Refining a nanobody against TsaE

The starting design is a 118-residue nanobody aimed at the tRNA threonylcarbamoyladenosine biosynthesis protein TsaE from Actinomycetes. Every structure and change in binding described here is computed, and none is measured.

Target sequence: MQQFGLKLAANLQIGDLIILEGPLGAGKTRLAQSIGKGLLVKSEITSPTFVIVKNYQGRTPFIHADAYRLLDSPIGGLQDLDLDTENSVTVVEWGKNFANQLNDQYLQITISIIDEFKRELKVSSVGERWKSLNL

Starting nanobody: QVQLQESGGGLVQAGGSLRLSCAASGYILRIEAAGWYRQAPGKEREFVAAITSGGRTNYADSVKGRFTISRDNAKNTVYLQMNSLKPEDTAVYYCAALIFNLEAGVYWGQGTQVTVSS

Co-folded model of the target and the binder:
């Protein structure tokens, strides 16, 4: 998990959108933390569940959001939160249903629980930005 | 193991210049990204500047136009040229890097003091 996040972070640039999917406890927040660590974010990256969005500064601005509480919201989703995704690397946990509100191009990482010690990561992408990704 | 060592700090008068170095030692295949942070007494550590392996740079607003980050890949060293120094720049400066060897890792130096007198 951590090695994948660090290696992904080496490929990231301002404007990139990463969507994290998977069941509760699959490791979405840990993967987001590894990505932020690889972007040289010093601050402790903590779950944004109650505040929905947290902003950090690494080698790029870094937005960590958790859209779980918005899944049944009448407010129309993450777009209404005025996120500066054009000038940041953005990672959204539970963000699948909101991805196209934020960017035409994104990388989705789906985490499956194999057993107590193993996770499987499925990587899918939308757009030309991500077609040459080599991890 | 991989270690980062800062050097070049010291005491300088306002308006002066210093050049910090961050040398990476150990088994290193490449430095993917590196940056500088600083921490003044009683304050949180704050971002100063970063550079990627591709040469892209990013700076905090408070240092833009005065500080320049650069790297020398042959020496595994990252530099911070600090010009037009102000008393507000007084802090311990830390370097950090994303370094690939057998695996990826993020490393921090132990810091170097920069003191700018008025």
């Amino acid at each position: 998990m951590q090695q994948f996040g660090l290696k992904l972070a080496a490929n990231l640039q301002i404007g990139d959108l990463i969507i994290l999917e998977g069941p509760l406890g699959a490791g979405k927040t840990r993967l987001a933390q590894s990505i932020g660590k690889g972007l040289l974010v010093k601050s402790e990256i903590t779950s944004p569940t109650f505040v929905i969005v947290k902003n950090y500064q690494g080698r790029t601005p870094f937005i960590h959001a958790d859209a779980y509480r918005l899944l049944d919201s009448p407010i129309g989703g993450l777009q209404d939160l005025d996120l500066d995704t054009e000038n940041s690397v953005t990672v959204v946990e539970w963000g699948k249903n909101f991805a196209n509100q934020l960017n035409d191009q994104y990388l989705q990482i789906t985490i499956s629980i194999i057993d107590e010690f193993k996770r499987e990561l499925k990587v899918s992408s939308v757009g030309e930005r991500w077609k040459s990704l080599n991890l | 193991q991989v270690q980062l060592q800062e050097s070049g700090g010291g005491l300088v008068q306002a308006g002066g210049s210093l050049r910090l170095s961050c040398a990476a030692s150990g088994y290193i295949l490449r430095i993917e990204a590196a940056g500088w942070y600083r921490q003044a007494p009683g304050k949180e550590r704050e971002f100063v500047a970063a550079i990627t392996s591709g040469g892209r740079t990013n700076y905090a607003d408070s240092v833009k136009g005065r500080f320049t980050i650069s790297r020398d890949n042959a020496k595994n060293t990252v530099y911070l040229q600090m010009n037009s120094l102000k008393p507000e720049d007084t802090a311990v400066y830390y370097c950090a890097a994303l370094i690939f060897n057998l695996e990826a890792g993020v490393y921090w130096g132990q810091g170097t003091q920069v003191t700018v007198s008025s």

Residues are numbered sequentially along each chain, without an antibody numbering scheme. The nanobody lays CDR3 across two target helices: L98, F100, E103, A104 and V106 together cover the target's Q3, L6, K7, A10, K37 and G38, plus L40 in the following loop. E32 of CDR1 also meets target A10, while CDR2 gathers around target R59. The framework joins in, with Y37 hydrogen bonding to the target backbone at L40 and Q57, and R45 and W108 resting against target K42.

Each step makes one or more replacements in the best design so far and is compared with it.

Problem: What does T52E do in CDR2?

Solution: Computed binding goes up. Threonine only packs against target R59, whereas glutamate keeps that contact and adds a salt bridge. Pairing opposite charges is the likely benefit, and E52 is carried forward.

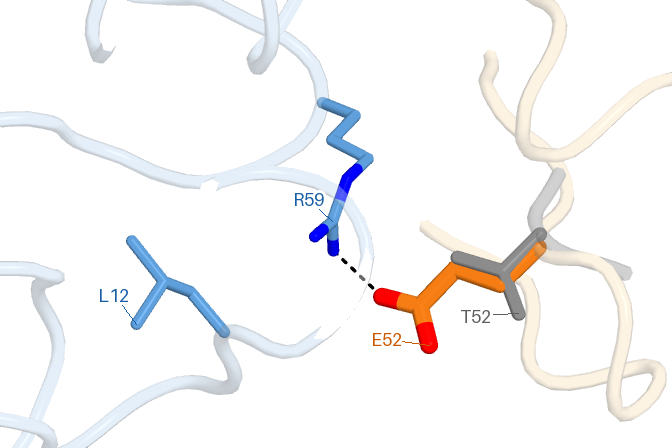
T52E near target L12 and R59, with the old side chain in gray, the new one in orange and the target's residues in blue. Each close-up shows one of several predicted models, with close polar atoms joined by dashes; the text goes by what most predictions agree on, which may be fewer bonds.

Problem: How does L98I fare in CDR3?

Solution: Predicted binding is much weaker. Leucine sits against target A10 and G38, and with isoleucine the complex can no longer be modelled with confidence. The two are equal in size, but isoleucine branches nearer the backbone, which suggests that shape matters here. L98 stays.

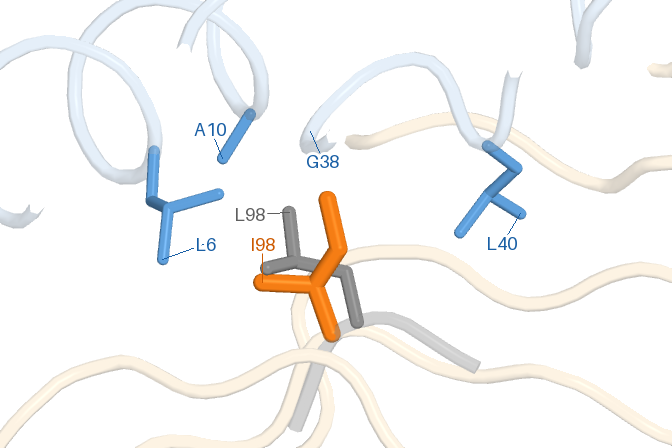
L98I with target L6, A10, G38 and L40.

Problem: What follows from F100Y, also in CDR3?

Solution: Predicted affinity decreases. Phenylalanine lies against target K7, while tyrosine only grazes K7 and A10. The added hydroxyl finds no hydrogen bond on the target and may nudge the ring away, so F100 remains.

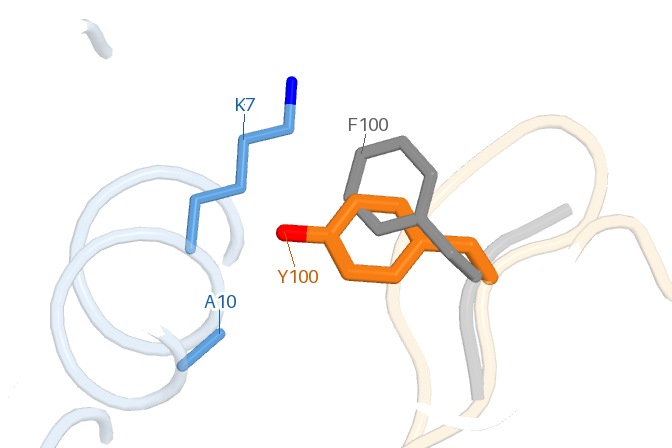
F100Y beside target K7 and A10.

Problem: What about L98F in CDR3?

Solution: This is a far poorer predicted binder. Leucine's fit against target A10 and G38 gives way to an uncertain placement of the nanobody. Such small residues let a side chain come close to the helix backbones, where a rigid ring may not fit. Leucine is kept.

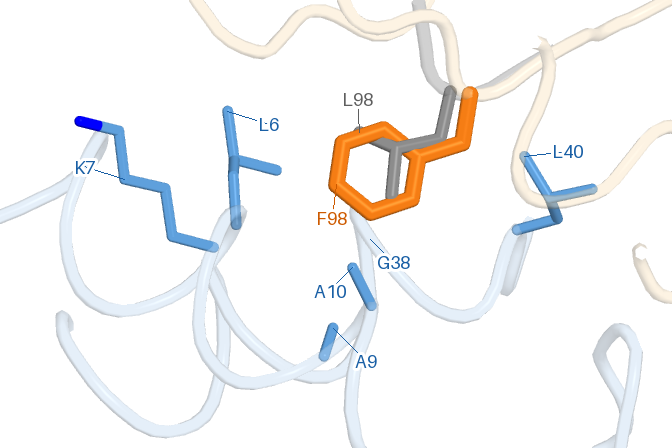
L98F among target L6, K7, A9, A10, G38 and L40.

Problem: How does N58F affect CDR2?

Solution: Computed binding goes down sharply. Asparagine hydrogen bonds to the backbone of target R59. The phenylalanine side chain cannot, and it merely brushes target I14 and R59. A bulky nonpolar group seems to earn little at this spot, and the replacement is dropped.

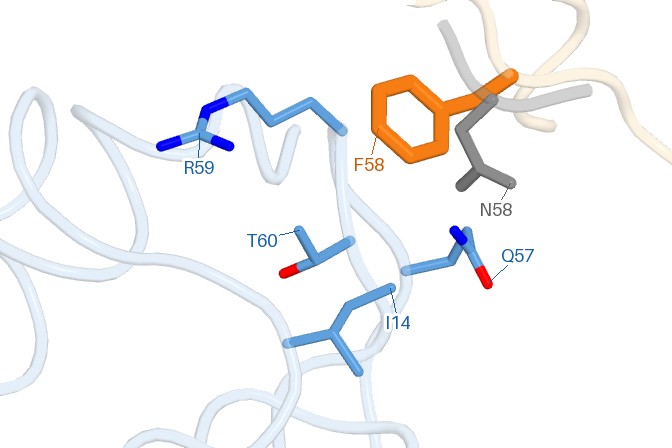
N58F near target I14, Q57, R59 and T60.

Problem: What happens with A97Y, near the start of CDR3?

Solution: Predicted affinity decreases steeply, so A97 stays. Both side chains make only glancing contact with target L40, and the binder's F100 even gains packing on target A10. These contacts do not explain the loss.

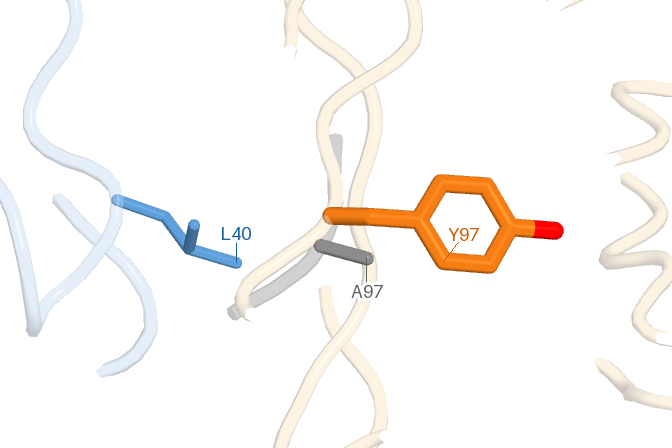
A97Y next to target L40.

Problem: What is the effect of E32R in CDR1?

Solution: Predicted binding is far weaker, and glutamate is retained. E32 rests on target A10, but the arginine variant has no reliable bound model. With K7, K37, K42 and R59, this target face is already rich in positive charge, so another may be unwelcome, as may the extra length.

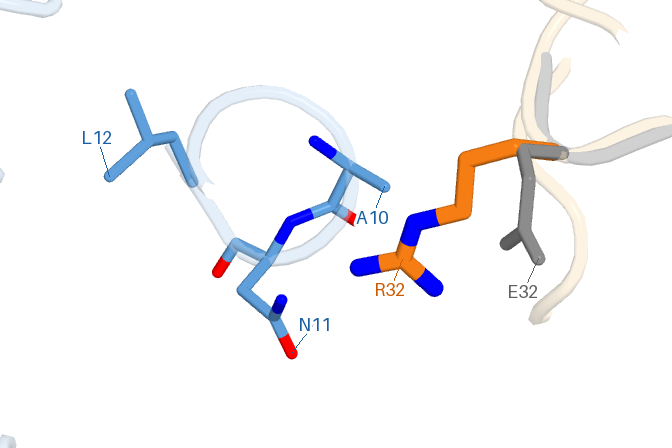
E32R, overlaid on the earlier design's pose, with target A10, N11 and L12.

Problem: What does G35V bring to CDR1?

Solution: The variant is a better predicted binder. Glycine hardly reaches target L40, while valine packs against both L40 and R59. A compact hydrophobic side chain probably fills space that glycine leaves empty. V35 joins E52 in the best design so far.

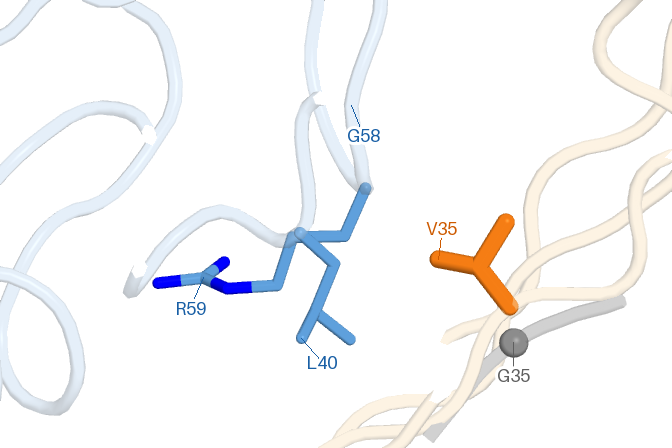
G35V with target L40, G58 and R59.

Problem: How does the CDR3 pair A97D+L98K perform?

Solution: Computed binding drops a long way, and neither replacement is kept. A97 lightly touches target L40 and L98 packs on target A10, but the variant cannot be placed reliably. Burying charges against these nonpolar residues is plausibly costly, though the share of each replacement is unknown.

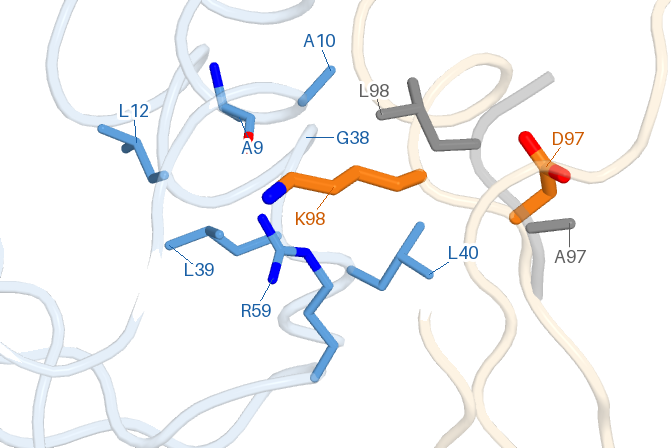
A97D+L98K, superimposed on the earlier design's pose, among target A9, A10, L12, G38, L39, L40 and R59.

Problem: Where does V35F lead in CDR1?

Solution: It gives a much poorer predicted binder. Valine nestles against target L40 and R59, whereas phenylalanine leaves the binding arrangement uncertain. The space apparently takes a small branched side chain but not an aromatic ring, so V35 stays.

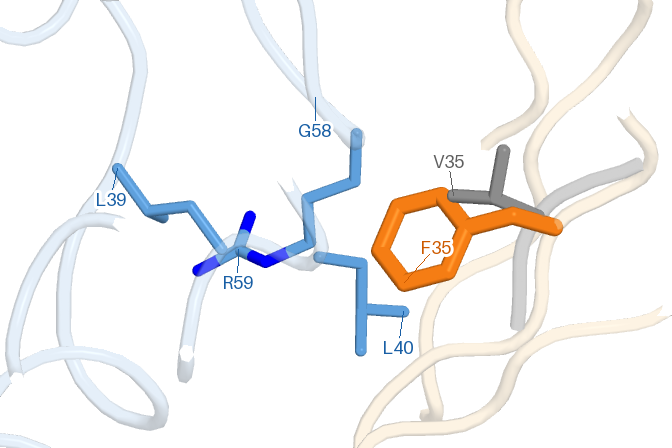
V35F, placed on the earlier design's pose, with target L39, L40, G58 and R59.

Problem: What comes of N58D+A104W, spanning CDR2 and CDR3?

Solution: Predicted affinity increases, and both replacements are carried forward. W104 keeps alanine's backbone hydrogen bond to target Q3 and extends its packing from target L6 to K7 and A10, as a broad ring can along a helix. D58 gives up the hydrogen bond to the target R59 backbone and only skims target Q57.

Elsewhere in the binder, R56 now bonds to that R59 backbone, L98 gains contact with target G38, and E103 leaves target Q3. The wider packing is an appealing explanation, but this step cannot divide the credit between the two replacements.

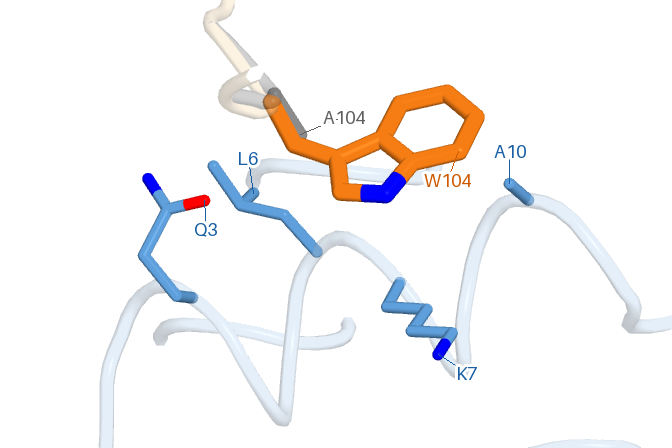
A104W with target Q3, L6, K7 and A10.

Problem: How does W104G compare in CDR3?

Solution: Computed binding goes down. The backbone hydrogen bond to target Q3 survives, but this position loses its packing on target L6, K7 and A10. The binder's L98 and F100 pick up contacts with those residues, apparently without making up the difference. Since D58 is unchanged, the ring seems to contribute in its own right, and W104 stays.

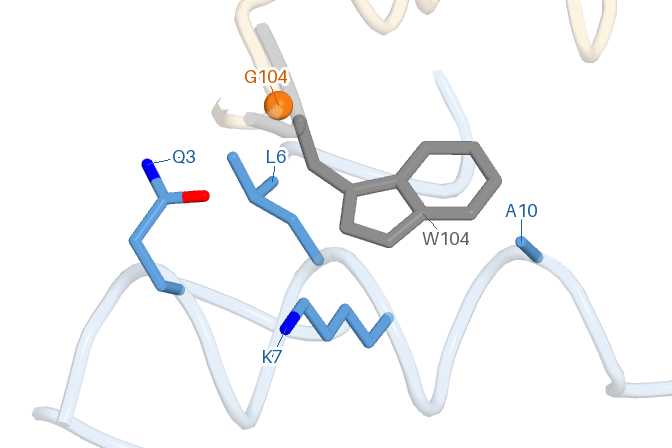
W104G beside target Q3, L6, K7 and A10.

Problem: What does V35G do to CDR1 in the current design?

Solution: Predicted binding is much weaker. Packing on target L40 and R59 dwindles to a faint touch on L40, and the binder's Y37 loses a hydrogen bond to the target K42 backbone. Valine is kept, and it may both fill a gap and steady the neighboring framework contact.

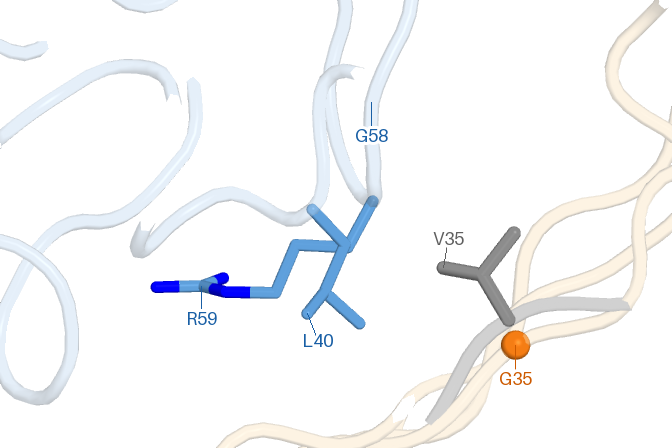
V35G with target L40, G58 and R59.

Problem: What is the result of E52F+L98Y, in CDR2 and CDR3?

Solution: Predicted affinity decreases greatly, and the pair is discarded. No dependable model of the complex emerges. F52 cannot form glutamate's salt bridge with target R59, and Y98 puts a ring where leucine meets target A10 and G38. The earlier L98F result makes that ring a suspect, but either replacement could contribute.

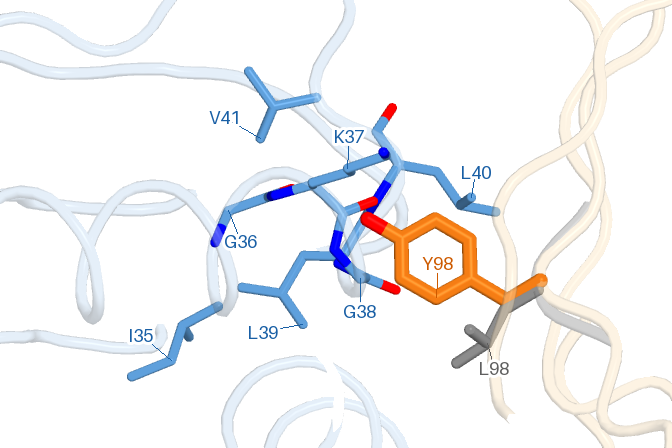
L98Y, set onto the earlier design's pose, near target I35, G36, K37, G38, L39, L40 and V41.

Problem: How does A34K play out in CDR1?

Solution: Computed binding falls heavily, so A34 remains. Alanine is at the very edge of contact with target L40, and the lysine variant has no well-defined bound position. A long charged side chain may crowd this area or disturb the nanobody's own packing, though the contacts cannot settle that.

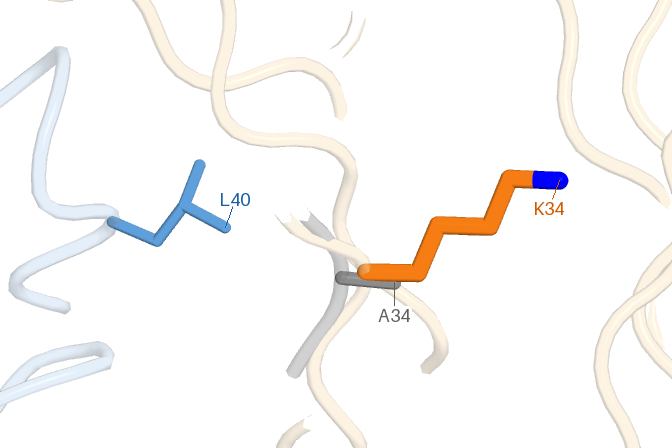
A34K, overlaid on the earlier design's pose, next to target L40.

Problem: What changes with V106D in CDR3?

Solution: The variant is a far poorer predicted binder and is set aside. Valine packs against target K37 and L40, while aspartate yields no trustworthy placement. The nearby lysine might seem to invite an acid, but valine probably uses its carbon chain and the leucine as one nonpolar surface.

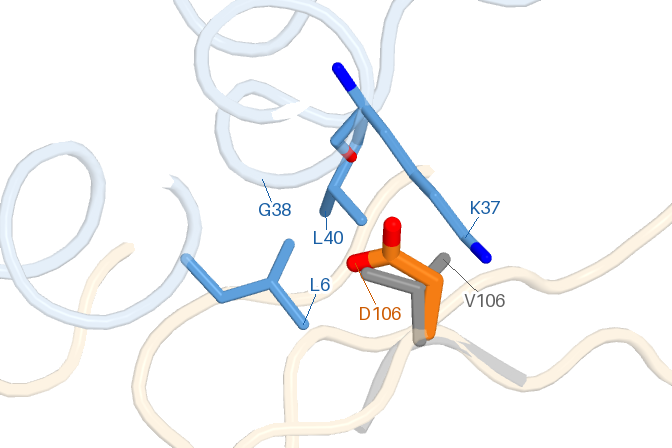
V106D, superimposed on the earlier design's pose, with target L6, K37, G38 and L40.

Problem: What does A33N+A50Y do across CDR1 and CDR2?

Solution: Predicted binding is far weaker, and both alanines stay. N33 packs on target R59, where alanine only grazes L40 and R59, and Y50 adds a hydrogen bond to alanine's packing on R59. The binder's E103 also regains target Q3. However, its E52 loses packing on R59, and its Y37 loses both packing and a backbone hydrogen bond at target K42. The larger side chains may displace more useful contacts than they create, though neither can be singled out.

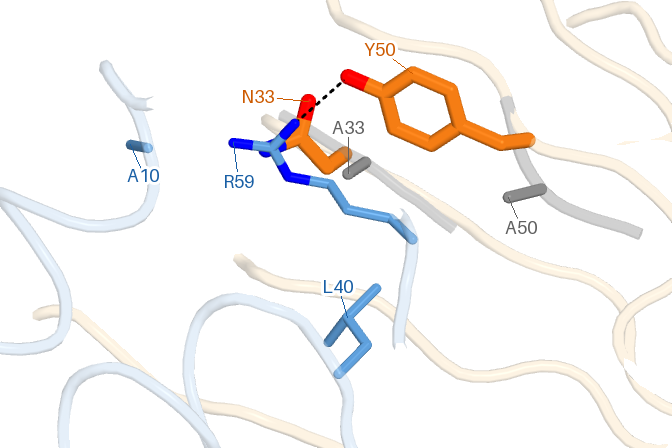
A33N+A50Y with target A10, L40 and R59.

The best design overall carries G35V+T52E+N58D+A104W. It is a far better predicted binder than the starting design, and its interface is modelled with confidence.

Final nanobody: QVQLQESGGGLVQAGGSLRLSCAASGYILRIEAAVWYRQAPGKEREFVAAIESGGRTDYADSVKGRFTISRDNAKNTVYLQMNSLKPEDTAVYYCAALIFNLEWGVYWGQGTQVTVSS

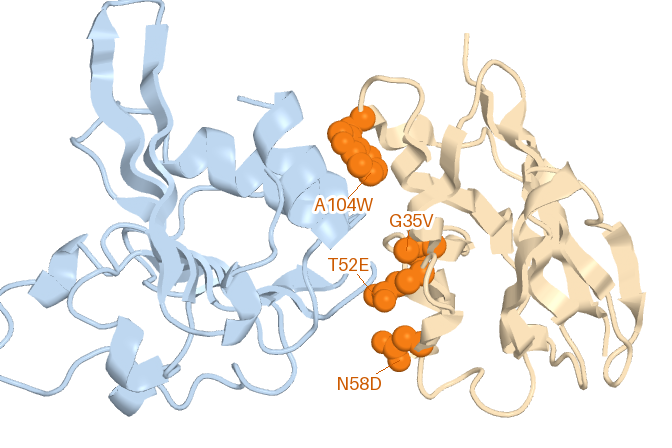
The whole final complex, with the target in pale blue, the binder in pale orange and the side chains that differ from the start as orange spheres.

So what does this target want from a binder? Along its helices, the predictions favor hydrophobic side chains of the right shape: leucine at binder position 98 against target A10 and G38, tryptophan at 104 across target L6, K7 and A10, and valine at 106 against target K37 and L40. At 100, they prefer phenylalanine to tyrosine.

Around the target's loops, they favor valine at binder position 35, against target L40 and R59, and glutamate at 52 to pair with R59. Aspartate at 58 is compatible, though untested alone. The framework's Y37, with its hydrogen bonds to the target backbone at L40, K42 and Q57, is never replaced but looks worth protecting, since two unfavorable steps disturb it.

The predictions argue against isoleucine or a ring at binder position 98, glycine at 35 or 104, phenylalanine at 35 or 58, tyrosine at 97, positive charge at 32 or 34, aspartate at 106, and enlarging 33 and 50 together. They favor filling the available space closely while leaving the neighboring contacts intact.